Engineer: The site on this target, an IraD/Gp25-like domain-containing protein from Bacteroidota, mixes greasy and polar groups. Y71, H74, V75, S78, L81 and Y82 line a helix, with charged E62, E77, K88 and R113 nearby. How should a 63-residue minibinder cover that?

The target is: MASFYGTGWSFPPAFDNVPGEAATVSDLVDIQESLQILLGTRPGERIMQPGYGCNLDQLLFEPLTTTLKTYMKHVIESAILYHESRIKVDTVELSESSEVEGLVLIQIAYTVRANNSRFNFVYPYYKNEKSG

The starting binder is: NSERERQIRILRNMLRTLNTDLRDKQAIKEARAGSEEADDAERIMREIEELIREIQREIAALQ

Backbone model:
Amino acid sequence: MASFYGTGWSFPPAFDNVPGEAATVSDLVDIQESLQILLGTRPGERIMQPGYGCNLDQLLFEPLTTTLKTYMKHVIESAILYHESRIKVDTVELSESSEVEGLVLIQIAYTVRANNSRFNFVYPYYKNEKSG
Amino acid sequence: NSERERQIRILRNMLRTLNTDLRDKQAIKEARAGSEEADDAERIMREIEELIREIQREIAALQ
Repeated sequence: MASFYGTGWSFPPAFDNVPGEAATVSDLVDIQESLQILLGTRPGERIMQPGYGCNLDQLLFEPLTTTLKTYMKHVIESAILYHESRIKVDTVELSESSEVEGLVLIQIAYTVRANNSRFNFVYPYYKNEKSG
Repeated sequence: NSERERQIRILRNMLRTLNTDLRDKQAIKEARAGSEEADDAERIMREIEELIREIQREIAALQ
């Protein structure tokens, strides 16, 4: 089932099915959860950490031009440098989904600094669904 | 008229954010000299400077 939901890709960590999923979290799972939270949090939303987050609001109202893509790559890269120091960002790519209107896919290729392992992370961002 | 003014305002807001981040990256570079973090900050600063120039060209084209 798609609670399962992330199973459009064949390797969600099967850790949903592993006893004590939080207790069995690997460094990769921690980093991916950290990225999910970072990209999903606007600066100022955390009262105790008002600098934490990533401001993706420009994606809501603007066409995804080359300039906006480059600007947003910078915003994301900068947020990660400040708030997820375990990784080095290799690339950030933004693309619009042809199948889901208003969906921007943020694809981050990164290297874990401690062991030089390379990974990819995809963050779906839904823009403009309420803009008139 | 007002659409062009809106576009210029958006681009200028981007410039303000980028200039603030340049200052923050300079501070990291100075505070963490010799580290990977300082090297990353230096690389990002060069990317910011090029993007600032691109945005300034785009603003000039709209005026």

Analyst: It starts with two helices, the first spanning target E62 to Y82 and the second running back from R113 to T67. All structures and binding outcomes here are computed, and none are measured.

Engineer: Changes are always in the binder. What about D24E+I44L? D24 grazes target Y82, and I44 grazes H74, E77 and L81.

Analyst: This mutant outperforms the start in silico and becomes the incumbent. E24 and binder K25 now hydrogen-bond to target Y82, while L44 rests against E77. Longer reach or better fit could help, but the two changes can't be separated.

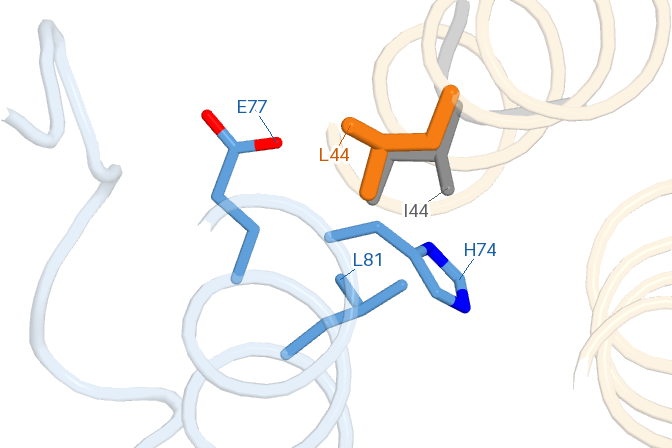
I44L beside target H74, E77 and L81, with the old side chain gray, the new one orange and target residues blue. These views use one predicted model apiece and draw its polar contacts as dashes; only those that persist from model to model count as bonds in the text.

Engineer: E58N? In the second helix, E58 packs against target T67 and hydrogen-bonds to it.

Analyst: Predicted affinity is lower, so E58 stays. Asparagine keeps the hydrogen bond, and binder E54 adds one to T67, but the packing disappears. Glutamate's length or charge may matter.

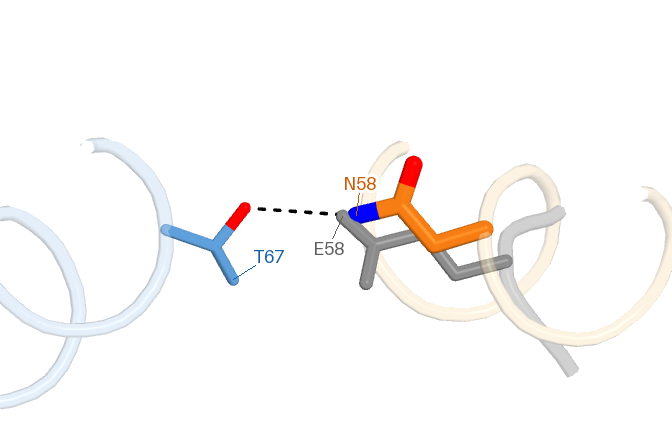
E58N next to target T67.

Engineer: M14Y? That first-helix methionine lies against target Y71.

Analyst: It scores level with the incumbent and isn't kept. Tyrosine touches target Q58 and T67 as well as Y71, so a ring fits, though wider contact alone earns nothing.

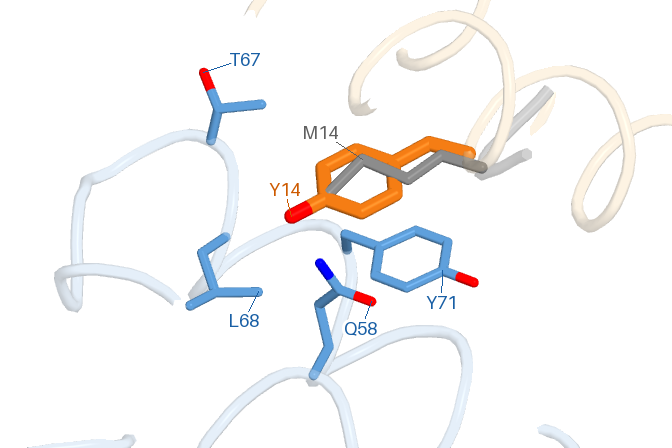
M14Y among target Q58, T67, L68 and Y71.

Engineer: D40N+E58V? D40 forms a salt bridge with target R113, and E58 holds T67.

Analyst: The pair is predicted to impair binding severely. N40 lies against target L81 with no bridge, and V58 only brushes T67. Binder E36 also loses R113, and E24 and K25 lose their hydrogen bonds to Y82. Loosening both ends at once may be the problem.

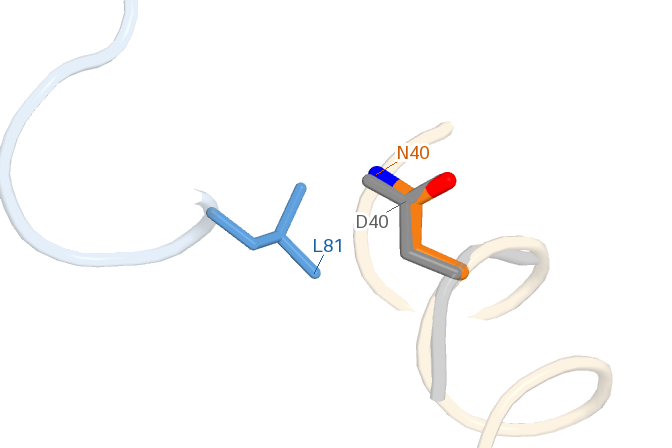
D40N near target L81, with the old binder laid onto the new pose.

Engineer: And D40E+E58A, replacing those same partners of target R113 and T67?

Analyst: It underperforms in silico. E40 preserves the bridge, while A58 has no lasting contact, though binder E54 hydrogen-bonds to T67. Given E58N, I suspect the loss of E58.

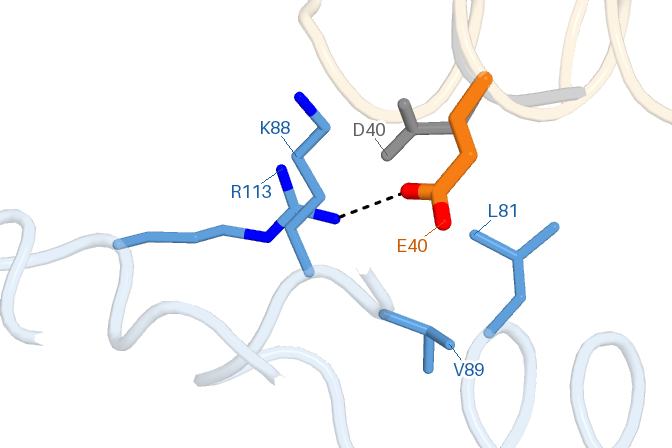
D40E with target L81, K88, V89 and R113.

Engineer: M14G+I28L? M14 sits on target Y71, and I28 on Y82.

Analyst: This scores far below the incumbent, with no reliable pose from which to read contacts. Glycine removes a packing side chain and tends to destabilize helices, a plausible cause, though I28L may contribute.

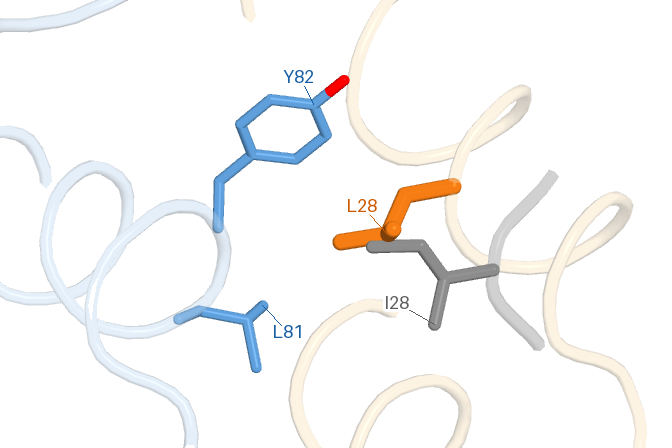
I28L beside target L81 and Y82.

Engineer: R6K+L44W? R6 pairs with target E62, and L44 leans on E77.

Analyst: Predicted affinity is much lower. K6 finds no stable partner, and W44 spreads across target H74, E77, S78 and L81. Meanwhile binder K25 loses S78, I28 loses Y82 and E36 loses R113. The bulky ring may be prying that end away.

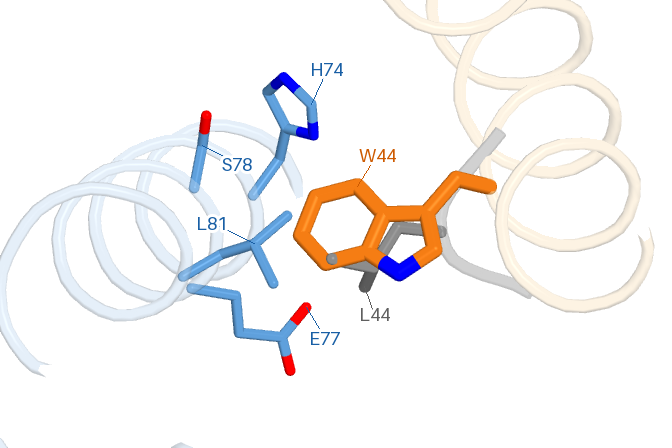
L44W against target H74, E77, S78 and L81.

Engineer: R6F+E36F? The old residues form salt bridges with target E62 and R113, respectively.

Analyst: The prediction is essentially unchanged, and the incumbent stays. F6 has no persistent contact, while F36 lies against R113. Both bridges seem dispensable, unless the new packing offsets their loss.

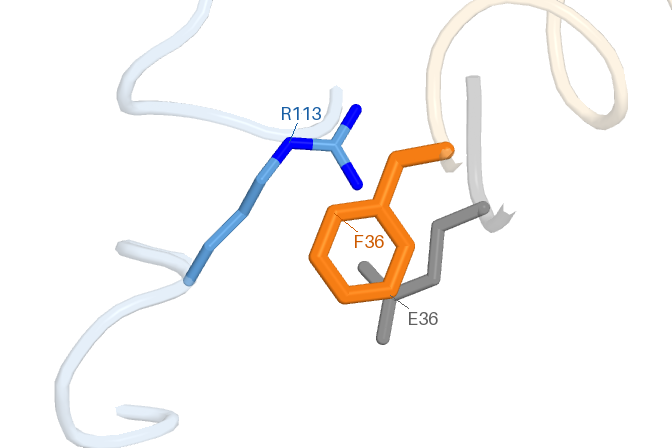
E36F next to target R113.

Engineer: D21L? Midway along the first helix, D21 touches target H74 and hydrogen-bonds to H74, S78 and Y82.

Analyst: It is expected to enhance affinity, and becomes the incumbent. L21 packs against target V75 and S78, and binder L44 gains H74 and S78. That is despite losing D21's hydrogen bonds, E24's to Y82, and K25's to S78 and Y82. Burying a carboxylate means stripping away its water, probably at a cost those bonds don't repay.

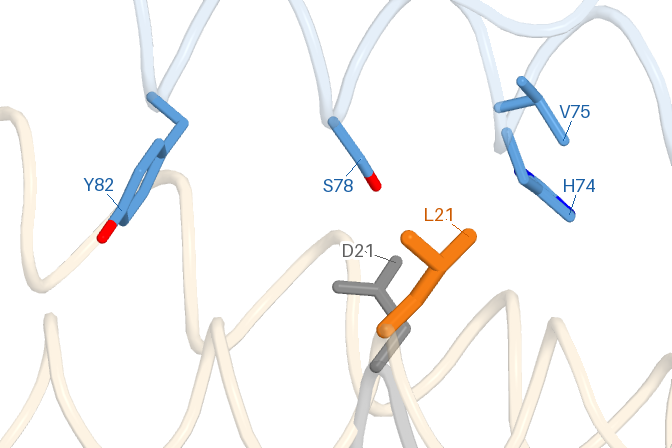
D21L among target H74, V75, S78 and Y82.

Engineer: L44F? The leucine now covers target H74, E77 and S78.

Analyst: The mutant underperforms badly in silico and yields no dependable pose. This change comes alone and echoes the tryptophan mutant, suggesting too little room for an aromatic ring.

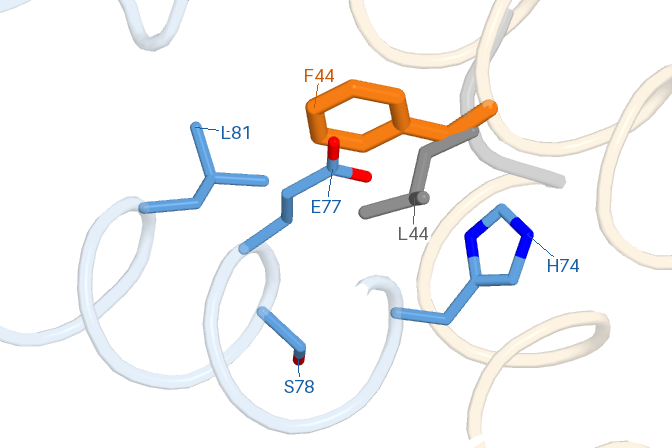
L44F with target H74, E77, S78 and L81.

Engineer: M14F+K25L? M14 currently contacts target Q58 and Y71, and K25 lies along L81.

Analyst: Together they are predicted to improve binding, and both carry forward. F14 nestles among target Q58, T67, L68 and Y71. L25 only skims S78 and L81, while binder D40 gains packing on L81. Phenylalanine may suit that nook better than the more polar tyrosine, but removing lysine's charge could also explain the gain.

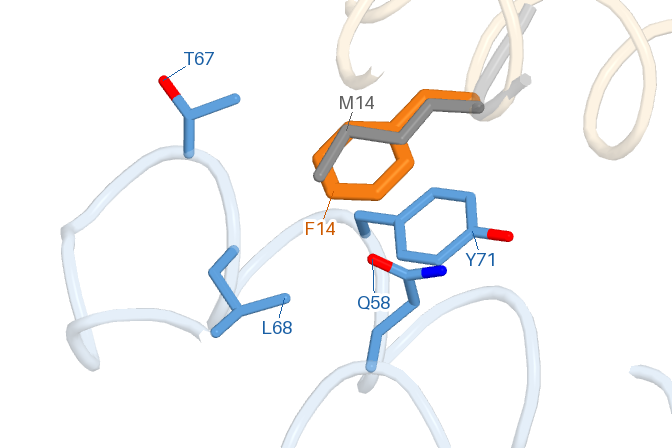
M14F among target Q58, T67, L68 and Y71.

Engineer: R6M+F14E? R6 bridges to target E62, and F14 fills that nook.

Analyst: Predicted affinity falls steeply. M6 has no settled contact. E14 still touches target Q58 and Y71, but loses T67 and L68 and brings negative charge near E62. New contacts from binder E24 to Y82 and R43 to E77 don't rescue it. Since an earlier mutant tolerates losing R6, F14E is the likelier cause.

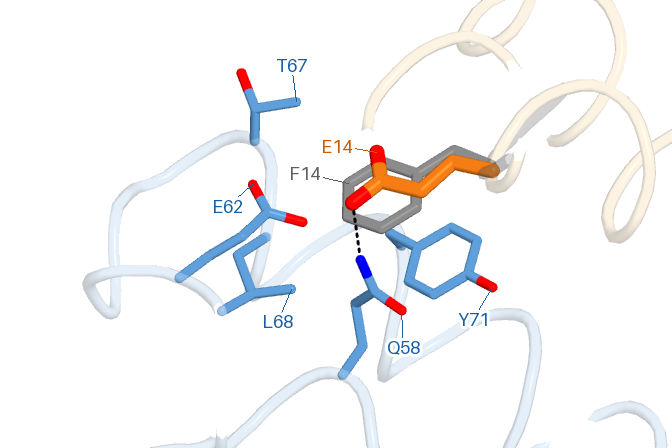
F14E with target Q58, E62, T67, L68 and Y71.

Engineer: L44T, again replacing the leucine over target H74, E77 and S78?

Analyst: It scores about the same, so leucine remains. Threonine hardly reaches those residues, which suggests close packing here is optional.

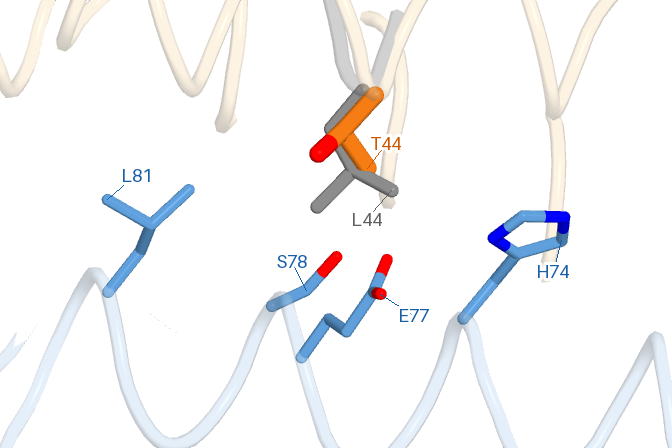
L44T beside target H74, E77, S78 and L81.

Engineer: What about L44E, on that same patch?

Analyst: Predicted affinity holds steady, and the incumbent stands. E44 packs against target H74 and hydrogen-bonds to it, perhaps offsetting repulsion from E77. Binder E37 loses L81, and L51 loses H74. This position seems more sensitive to bulk than to polarity.

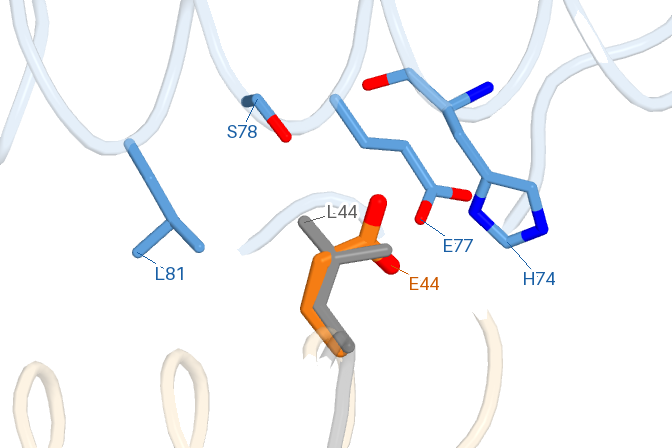
L44E beside target H74, E77, S78 and L81.

Engineer: E36S+D40A? E36 bridges to target R113. D40 bridges to K88 and R113 and packs against L81 and K88.

Analyst: The mutant ties in silico and isn't adopted. S36 hydrogen-bonds to R113, A40 just grazes L81, and binder I55 picks up T67. The lost bridges may be worth little because water competes for these charges.

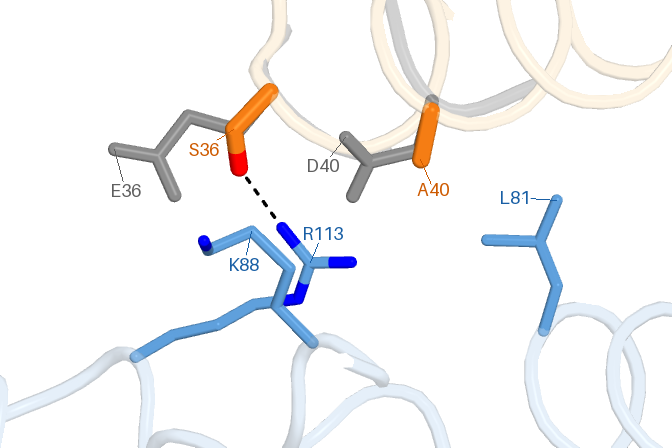
D40A and E36S with target L81, K88 and R113.

Engineer: L25R? That leucine has only glancing contact with target S78 and L81.

Analyst: It is expected to reduce affinity sharply. R25 forms a salt bridge with target E77, binder L21 gains H74, and E24 gains S78 and Y82. However, I28 loses Y82, E36 loses R113 and E37 loses L81. Reaching E77 apparently disturbs the neighboring interface.

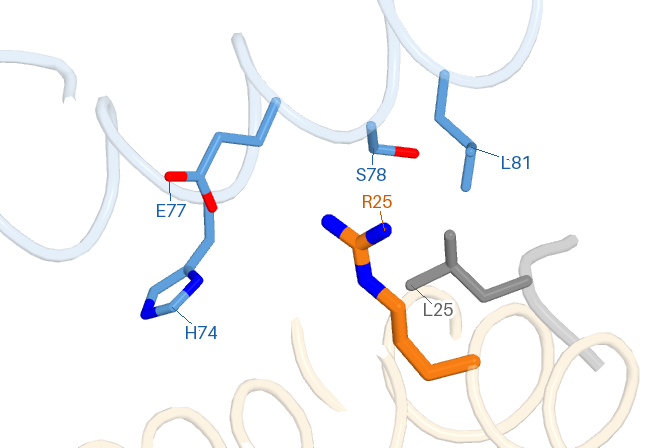
L25R with target H74, E77, S78 and L81.

Engineer: R32G+E36Q? R32 brushes target S85, and E36 pairs with R113.

Analyst: No real shift is predicted, so neither is kept. G32 makes no lasting contact, and Q36 hydrogen-bonds to R113. Again, a neutral partner seems sufficient there.

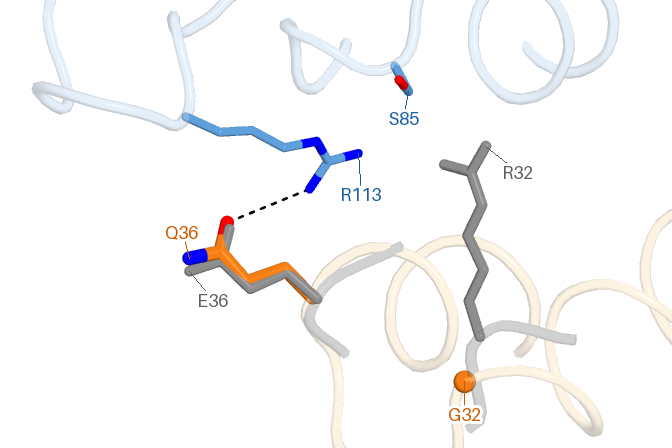
E36Q and R32G near target S85 and R113.

Engineer: R6Y+I48T? R6 pairs with target E62, and I48 rests on H74.

Analyst: It scores on a par with the incumbent, which stays. Y6 hydrogen-bonds to E62 and T48 to H74, while binder L21 gains H74 and R43 bridges to E77. The new contacts may simply balance the old.

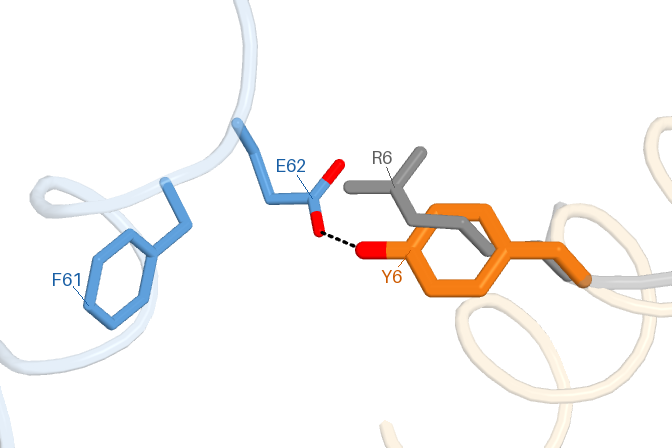
R6Y beside target F61 and E62.

Engineer: Which design is best overall?

Analyst: The one carrying M14F+D21L+D24E+K25L+I44L. It scores far above the start, with a confidently predicted interface.

Its sequence is: NSERERQIRILRNFLRTLNTLLRELQAIKEARAGSEEADDAERLMREIEELIREIQREIAALQ

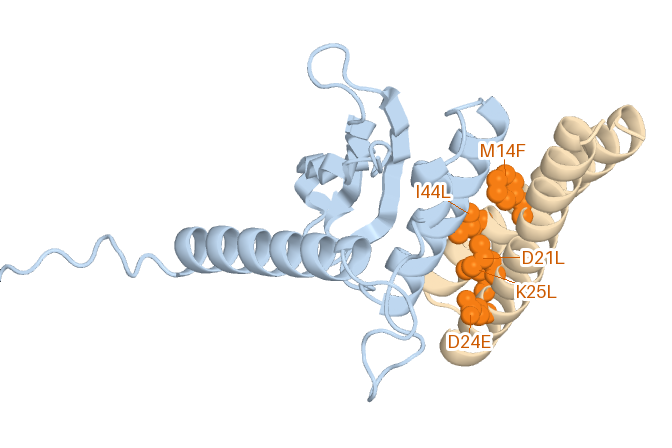
The whole final complex, with the target pale blue, the binder pale orange and side chains that differ from the start as orange spheres.

Engineer: So what does this target want from a binder?

Analyst: The predictions favor nonpolar packing along its helix. That means leucine at binder position 21 against target V75 and S78, and phenylalanine at 14 beside L68 and Y71, paired with leucine at 25. Binder T17, L18 and L51 also cover Y71, and I28 covers L81 and Y82, though their contributions aren't isolated. Glutamate is favored at 58, facing T67.

Position 44 accepts leucine, threonine or glutamate, and the salt bridges from 6, 36 and 40 look replaceable. The predictions argue against aromatic rings at 44, arginine at 25, aspartate at 21 and, less directly, glycine or glutamate at 14.